# Editing a nanobody against the FAD-binding domain of yeast AIM33

The target was the FR-type FAD-binding domain of AIM33, an uncharacterized oxidoreductase from Saccharomyces cerevisiae.

Target sequence: NKWVALPLSKKTRISRNTSLYCFKLKYPFERLHIPMGYHLAVRVTINGERLVRYYTPVNVPNTEGHLELVVKTYKHGVVSKYFDKLKIRQYVEFKGPLGELEYD

Starting nanobody (VHH) sequence: EVQLVESGGGLVQPGGSLTLSCAASGFNFRFVGIAWYRQAPGKKRELVAGITFEGKTKYMDSVKGRFTISRDNAKNSVYLQMNSLRAEDTAVYYCATDLLTSDADLDDPENFDLWGQGTLVTVSS

Folding the sequences together gives this model.
């Protein structure tokens, strides 16, 4: 697996500190197939440092062309604070899915 | 089936020791932080210890030096070694995690979406 950069296509506020983030996949008919208990690695660059956190996508079955994340902004969060400032068409890097089989 | 199961609670005398275990199933433990919380009767649930996905630890002041949190990702488990137990440590102990992200603060119980059923620790003479 390698890092794939995807652009933010939609940001929808759910509550004061939580939003739904929709990223456009490379192909419009592409389905993100994430089994229960699997995660994506999310990488951002802050002050020249690459930082990684893990997220579980919230895609419903058969969603095509998009990757959906619900992100709550945490007081000491790293990636969640970066997402809070993220604008449409900005790119974020993803790798995965990561699950039990990739784990020793 | 996604769950956390605590074990290892029991009755001990003051000054005694117990090891609590938190076993995860249905998800890869390596990608999440885990916290131990406890709740005594009539009290609010409070953080005891937390461990991040990277292995960084945090303890409440009253247990520092007495309790040790550790993780064994190969066994999909987190442990709480409790030494020098005191009567005020009597509580139901819960493990908790946030399945959605590894970015959550471990010291806010509202950040967690998965909790175990709890294991009772009673410290009495």
């Amino acid at each position: 697996n390698k890092w794939v950069a995807l652009p933010l296509s939609k940001k929808t506020r759910i509550s004061r500190n939580t939003s739904l983030y929709c990223f456009k996949l490379k192909y419009p008919f592409e389905r993100l197939h994430i089994p229960m208990g699997y995660h994506l690695a999310v990488r951002v660059t802050i002050n020249g440092e690459r930082l990684v956190r893990y997220y579980t996508p919230v895609n419903v079955p058969n969603t095509e062309g998009h990757l959906e994340l619900v992100v709550k902004t945490y007081k000491h969060g790293v990636v969640s604070k970066y997402f809070d400032k993220l604008k449409i068409r900005q790119y974020v890097e993803f790798k995965g899915p990561l699950g039990e089989l990739e784990y020793d | 089936e996604v769950q956390l199961v605590e074990s290892g609670g029991g009755l001990v005398q003051p000054g005694g020791s117990l090891t609590l275990s938190c076993a995860a199933s249905g998800f890869n433990f390596r990608f999440v932080g885990i916290a131990w919380y406890r709740q005594a009767p009539g009290k609010k649930r409070e953080l005891v210890a937390g461990i991040t996905f990277e292995g960084k630890t945090k303890y409440m002041d009253s247990v520092k030096g007495r309790f040790t949190i550790s993780r064994d990702n190969a066994k999909n488990s987190v442990y709480l070694q409790m030494n020098s137990l005191r009567a005020e440590d009597t509580a139901v102990y819960y493990c908790a995690t946030d399945l959605l992200t590894s970015d959550a603060d471990l010291d806010d119980p509202e950040n967690f979406d998965l909790w175990g059923q709890g294991t009772l620790v009673t410290v009495s003479s």

The site on the target comprised a strand from Val52 to Thr56, the strand residues His39 and Lys72, and a loop from Tyr74 to Gly77 leading into a helix at Val78 to Ser80. Target loops at Met36 to Gly37 and Leu98 to Glu102 completed it.

All structures and binding effects described here were predicted by computation, not measured. Each variant was compared with the template, the best design up to that point. Numbering is sequential along each chain and follows no antibody scheme, and residues belong to the nanobody unless marked as the target's.

## Val32Leu, Phe53Asp and Ser102Thr

Val32 in CDR1 grazed target His39, and Phe53 in CDR2 lay against target Arg53 and Tyr54. Ser102 in CDR3 hydrogen-bonded to the backbone of target Tyr54 through both its backbone and its hydroxyl.

The variant was predicted to bind worse, and the starting design remained the template. No reliable pose emerged, but aspartate may have been a poor substitute for the packing surface of a ring.

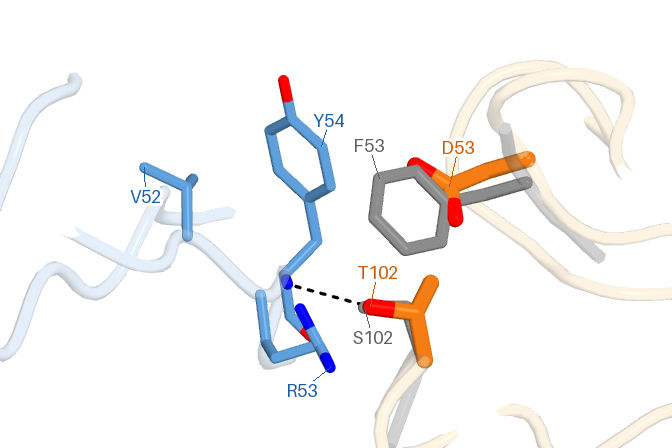
Ser102Thr and Phe53Asp beside target Val52, Arg53 and Tyr54, with old side chains gray, new ones orange and target residues blue. Dashes in these pictures mark polar contacts in a single prediction; a bond that most other predictions lack is treated as absent in the text.

## Phe27Pro, Phe31Val, Phe53Ser and Leu100Tyr

In CDR1, Phe27 touched target Gly37, and Phe31 contacted target His39, Tyr54 and Leu98. Phe53 covered target Arg53 and Tyr54, while Leu100 in CDR3 paired backbones with target Thr56.

This variant came out far behind in the prediction and could not be placed with confidence. Removing three aromatic rings probably cost too much packing.

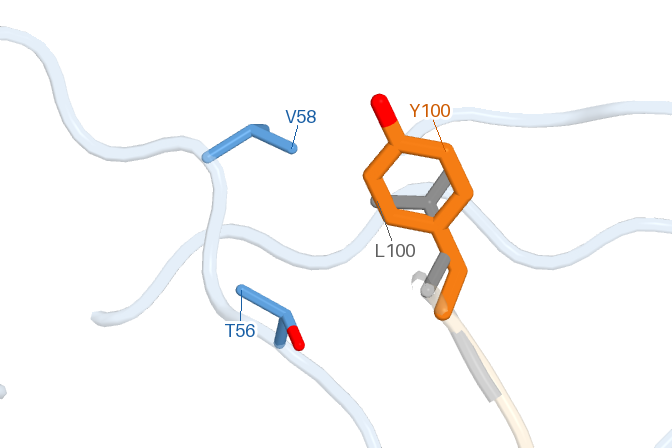
Leu100Tyr with target Thr56 and Val58.

## Leu99Tyr and Ala104Ser

In CDR3, the backbone of Leu99 hydrogen-bonded to target His39 and Thr56, and Ala104 rested on target Tyr74.

The pair was predicted to stabilize the complex and entered the template. Tyr99 kept only the bond to target His39, while Ser104 stayed against target Tyr74 and added a hydrogen bond to it. That bond may have helped, although the edits were not tested separately.

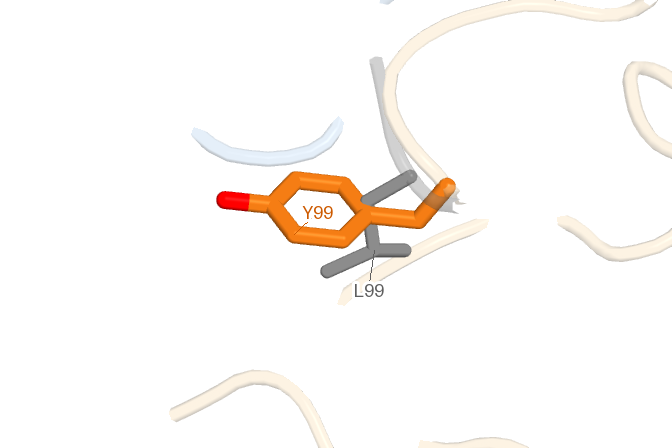
Leu99Tyr, with no target residue near enough to be drawn.

## Gly26Tyr, Ser104Ala, Phe112Leu and Asp113Asn

Gly26 in CDR1 brushed target Met36 and Gly37, and Ser104 bonded to target Tyr74. Phe112 and Asp113, late in CDR3, had no persistent target contact.

The variant was superior by the score and became the template. Tyr26 still made only glancing contact, and Ala104 kept its packing without the hydrogen bond, which was evidently dispensable. Elsewhere, Asn28 gained contact with target Leu101, and Asp103 bonded to target Tyr55. The benefit may therefore have come indirectly, through loop positioning.

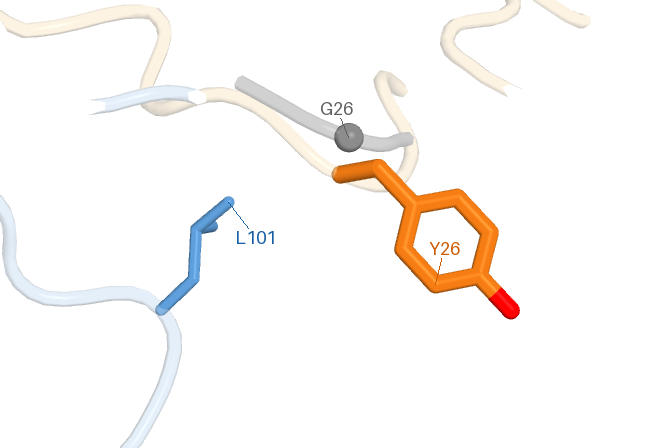
Gly26Tyr with target Leu101.

## Phe27His, Asn28Met and Ala104Ile

Phe27 lightly touched target Gly37 and Leu101, Asn28 leaned on target Leu101, and Ala104 met target Tyr74.

Predicted binding was much worse, and no dependable pose was found. Since both alanine and serine had been tolerated at position 104, the larger, branched isoleucine may have crowded target Tyr74, though the CDR1 edits could also have been responsible.

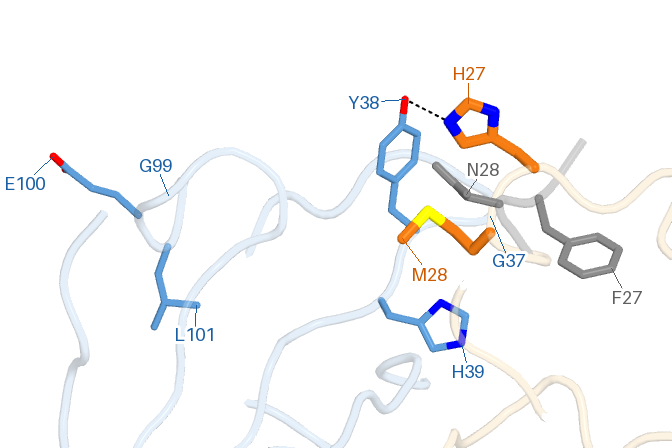
Asn28Met and Phe27His among target Gly37 to His39 and Gly99 to Leu101.

## Phe31His, Tyr99Phe, Ser102Asn and Asp105Asn

Phe31 sat against target His39, Tyr54, Leu98 and Gly99. Tyr99 and Ser102 bonded to target His39 and Tyr54, respectively, and Asp105 in CDR3 to the backbone of target Lys75 and His76.

Together the edits were predicted to destabilize the complex greatly, leaving its geometry uncertain. Histidine may have been too polar for the Phe31 site, and the asparagines may have disturbed closely fitted hydrogen bonds.

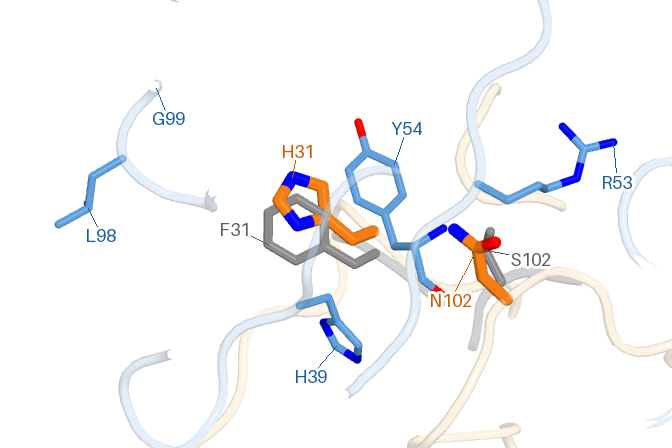
Ser102Asn and Phe31His with target His39, Arg53, Tyr54, Leu98 and Gly99.

## Phe53Tyr, Glu54Asp, Glu110Leu and Asn111Arg

In CDR2, Phe53 lay on target Arg53 and Tyr54, and Glu54 grazed that arginine. In CDR3, Glu110 skimmed target Lys72, while Asn111 bonded to it and contacted target Tyr74.

The variant was far inferior by the score, despite new hydrogen bonds from Tyr53 to target Val52 and from Arg111 to target Lys72, Thr73 and Tyr74. Asp54 and Leu110 made no lasting contact. Thr101 lost its contact with target Tyr74, and Asp103 those with target Tyr55 and Val78, suggesting that peripheral gains came at the expense of the central CDR3 fit.

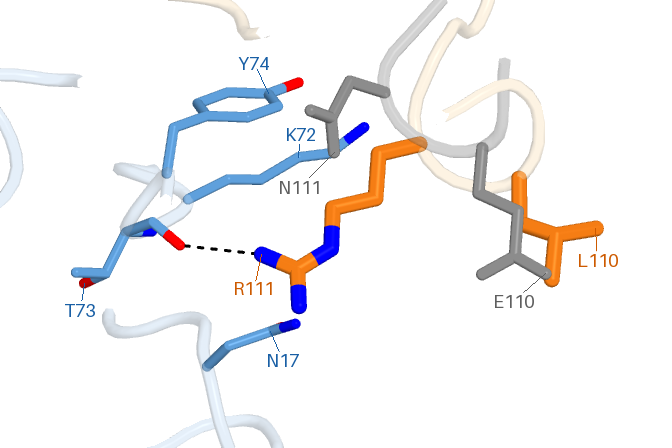
Asn111Arg and Glu110Leu near target Asn17, Lys72, Thr73 and Tyr74.

## Phe31Met, Asp103Trp, Asp105Thr and Glu110Tyr

Asp103 formed a salt bridge with target Arg53 and bonded to target Tyr55, Ser80 and the backbone of Val78 to Ser80. Phe31 occupied the patch around target His39, Asp105 held the loop at target His76, and Glu110 just reached target Lys72.

The prediction put this variant far behind, with no trustworthy pose. A carboxylate suits the exposed backbone NH groups at the start of a helix, and tryptophan could presumably replace neither those bonds nor the salt bridge.

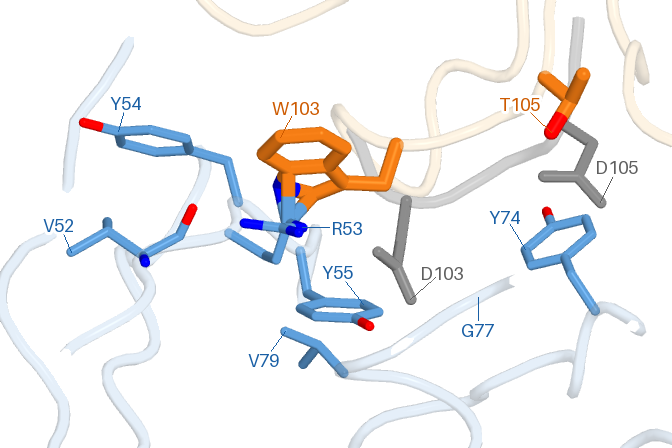
Asp103Trp and Asp105Thr with target Val52 to Tyr55, Tyr74, Gly77 and Val79.

## Asn28Thr, Thr101Gly and Asn111Asp

Asn28 contacted target Leu101, and Asn111 bonded to target Lys72. Thr101 bonded to the backbone of target Tyr54 and nestled against target Tyr55 and Tyr74.

The variant was predicted to bind much worse, even though Asp111 formed a salt bridge with target Lys72. Thr28 and Gly101 made only faint contacts, Phe53 left target Arg53, and Asp103 again lost target Tyr55 and Val78. Glycine probably removed packing and loosened the loop by more than the charge pair could repay.

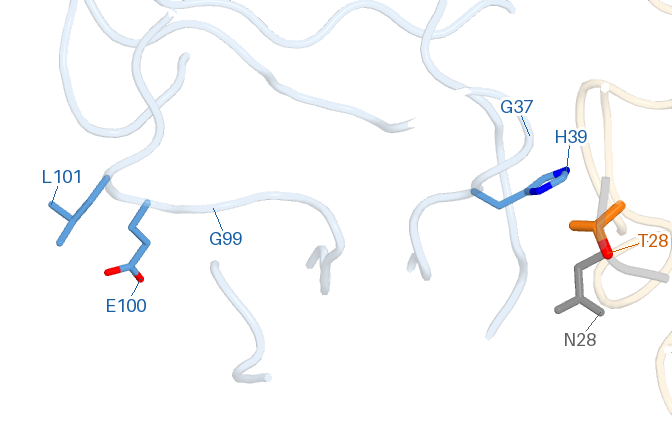
Asn28Thr with target Gly37, His39 and Gly99 to Leu101.

## Asn28Gly, Phe31Trp, Thr101Leu and Asp103Glu

Asn28 and Phe31 touched the target loop spanning Leu98 to Leu101. Thr101 lay against target Tyr55 and Tyr74, and Asp103 linked target Arg53 to the helix.

A large destabilization was predicted, and the pose was unresolved. Glutamate preserved the charge but may have been too long for the hydrogen bonds to the helix. The added bulk at positions 31 and 101 was another possible cause.

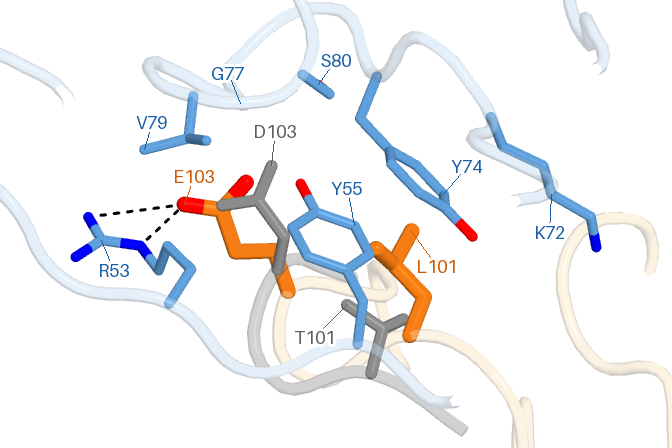
Asp103Glu and Thr101Leu amid target Arg53, Tyr55, Tyr74, Val79 and Ser80.

## Tyr26Gly, Ile34Met, Thr101Gly and Asn111Asp

In CDR1, Tyr26 brushed target Met36 and Gly37, and Ile34 had no regular target contact. Thr101 engaged target Tyr54, Tyr55 and Tyr74, and Asn111 target Lys72 and Tyr74.

This combination was markedly inferior by the score and yielded no reliable structure. Thr101Gly and Asn111Asp had now appeared together in two large losses, which cast suspicion on the pair without separating them.

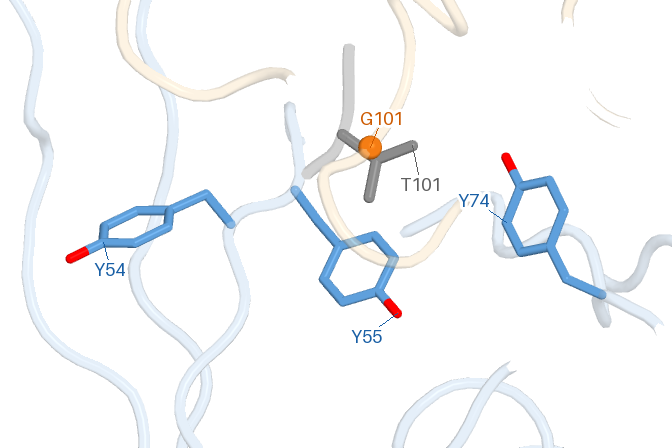
Thr101Gly beside target Tyr54, Tyr55 and Tyr74.

## Phe27Thr and Leu100Gly

Phe27 grazed target Gly37 and Leu101. Leu100 both paired backbones with target Thr56 and rested against it.

The variant came out far behind in the prediction. Gly100 kept the backbone bond but not the packing, Thr27 met target Glu100, and Asn28 shifted from target Leu101 to target His39. Asp103 once more lost target Tyr55 and Val78. The leucine side chain may have helped seat CDR3 in a way that backbone pairing alone could not.

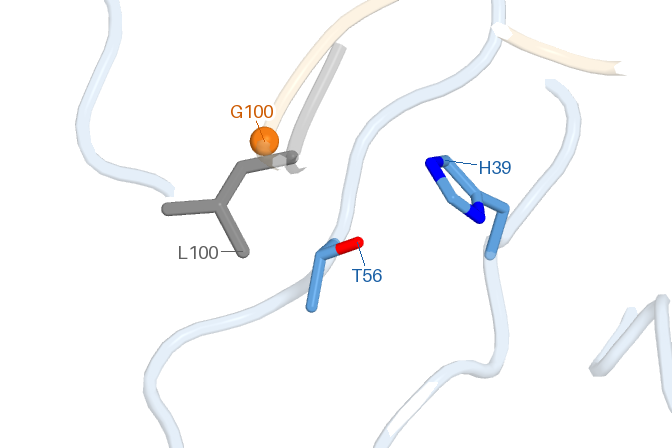
Leu100Gly with target His39 and Thr56.

## Phe31Tyr, Lys58Glu and Tyr99Leu

Phe31 contacted target His39, Tyr54, Leu98 and Gly99. Lys58 in CDR2 had no stable partner on the target, and the Tyr99 backbone bonded to target His39.

Predicted to bind better, this variant became the template. Tyr31 preserved the contacts of the ring, and Glu58 gained none. The restored Leu99 kept its backbone bond and, along with Leu100, now packed against target Met36. This hydrophobic contact was a plausible source of the gain, while the contacts did not explain any contribution from Glu58.

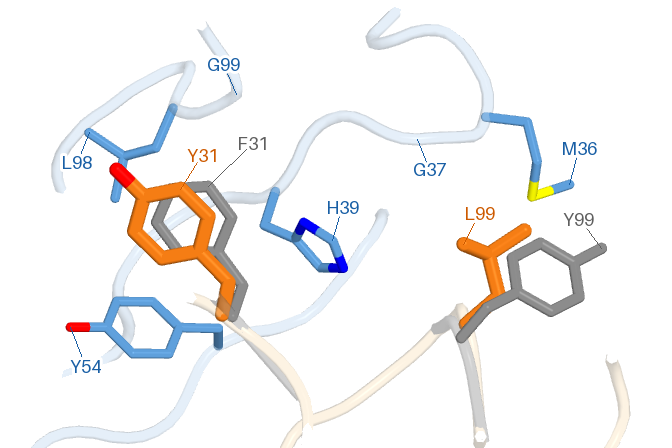
Phe31Tyr and Tyr99Leu with target Met36, Gly37, His39, Tyr54, Leu98 and Gly99.

## Phe53Tyr, Thr101Leu, Ser102Lys and Asp103Thr

Phe53 covered target Arg53 and Tyr54, Thr101 and Ser102 bonded to the backbone of target Tyr54, and Asp103 held target Arg53 and the helix.

The edits were predicted to destabilize the complex severely, and no credible pose remained. Losing two backbone-binding hydroxyls and the carboxylate probably dismantled the polar center of the interface.

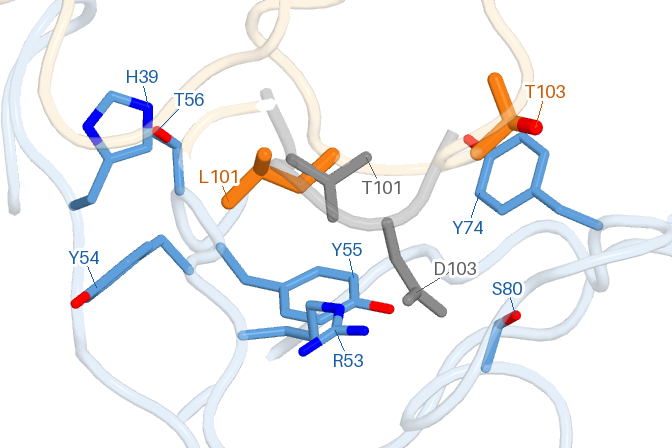
Asp103Thr and Thr101Leu, overlaid on the template's pose, with target His39, Arg53 to Thr56, Tyr74 and Ser80.

## Val32Ser and Asp103Thr

Val32 had marginal contact with target His39, whereas Asp103 bonded to target Arg53, Tyr55 and the helix.

The variant was far inferior by the score, and its placement was uncertain. Loss of the aspartate was the likelier cause, as threonine is uncharged, although Val32 may have supported the shape of CDR1.

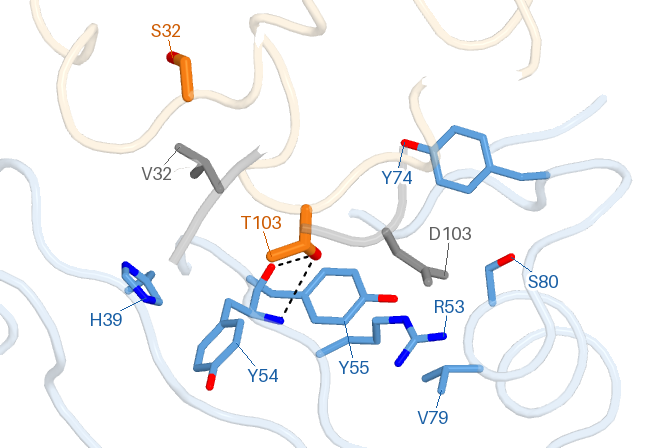
Asp103Thr and Val32Ser with target His39, Arg53 to Tyr55, Tyr74, Val79 and Ser80.

## Tyr31Asn, Ser102Leu and Asp103Tyr

Tyr31 lay on the patch around target His39, Ser102 paired with target Tyr54, and Asp103 bridged target Arg53 and the helix.

Much worse binding was predicted, without a well-defined pose. The edits put a small polar group where a ring had packed and bulky groups where short polar ones had bonded, probably mismatching both areas.

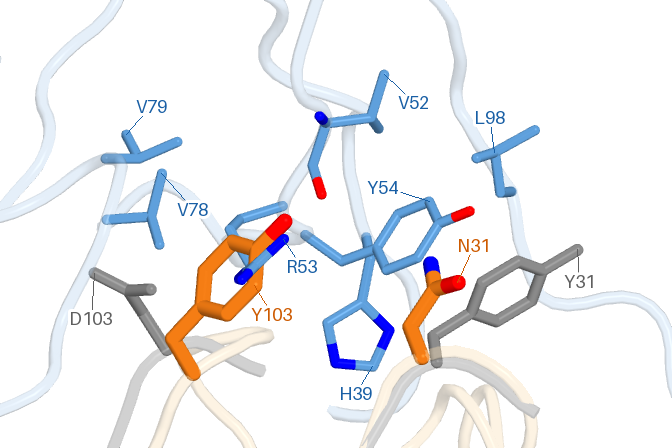
Asp103Tyr and Tyr31Asn, overlaid on the template's pose, with target His39, Val52 to Tyr54, Val78, Val79 and Leu98.

## The final design and what the predictions favored

The best design was the template produced by Phe31Tyr, Lys58Glu and Tyr99Leu. It differed from the start by Gly26Tyr, Phe31Tyr, Lys58Glu, Phe112Leu and Asp113Asn, as positions 99 and 104 had reverted. It was predicted to bind far better than the starting nanobody, with moderate confidence in the modelled interface.

Final sequence: EVQLVESGGGLVQPGGSLTLSCAASYFNFRYVGIAWYRQAPGKKRELVAGITFEGKTEYMDSVKGRFTISRDNAKNSVYLQMNSLRAEDTAVYYCATDLLTSDADLDDPENLNLWGQGTLVTVSS

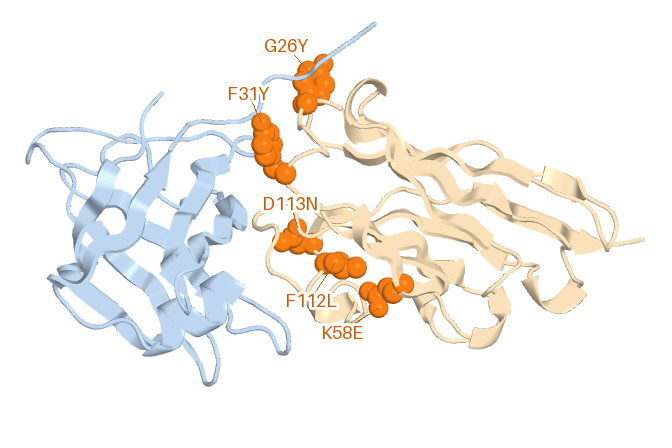
The final complex, with the target pale blue, the nanobody pale orange and side chains that differ from the start as orange spheres.

Because edits always came in groups, preferences at single positions remained inferences. The predictions favored an interface carried by CDR3, with leucines at 99 and 100 against target Met36, small hydroxyl-bearing Thr101 and Ser102 along the target strand, and Asp103 between target Arg53 and the helix. Around these, Asp98, a small residue at 104 and Asn111 engaged target Tyr74, and Asp105 held the adjoining target loop. Outside CDR3, they favored phenylalanine or tyrosine at 31, phenylalanine at 27 and 53, and asparagine at 28.

The changes to avoid, by these predictions, were replacement of Asp103 even by glutamate, glycine at 100 or 101, added bulk from 101 to 104, and removal of the aromatic contacts. Extra hydrogen bonds or a salt bridge at the rim did not rescue variants in which the central CDR3 contacts had loosened.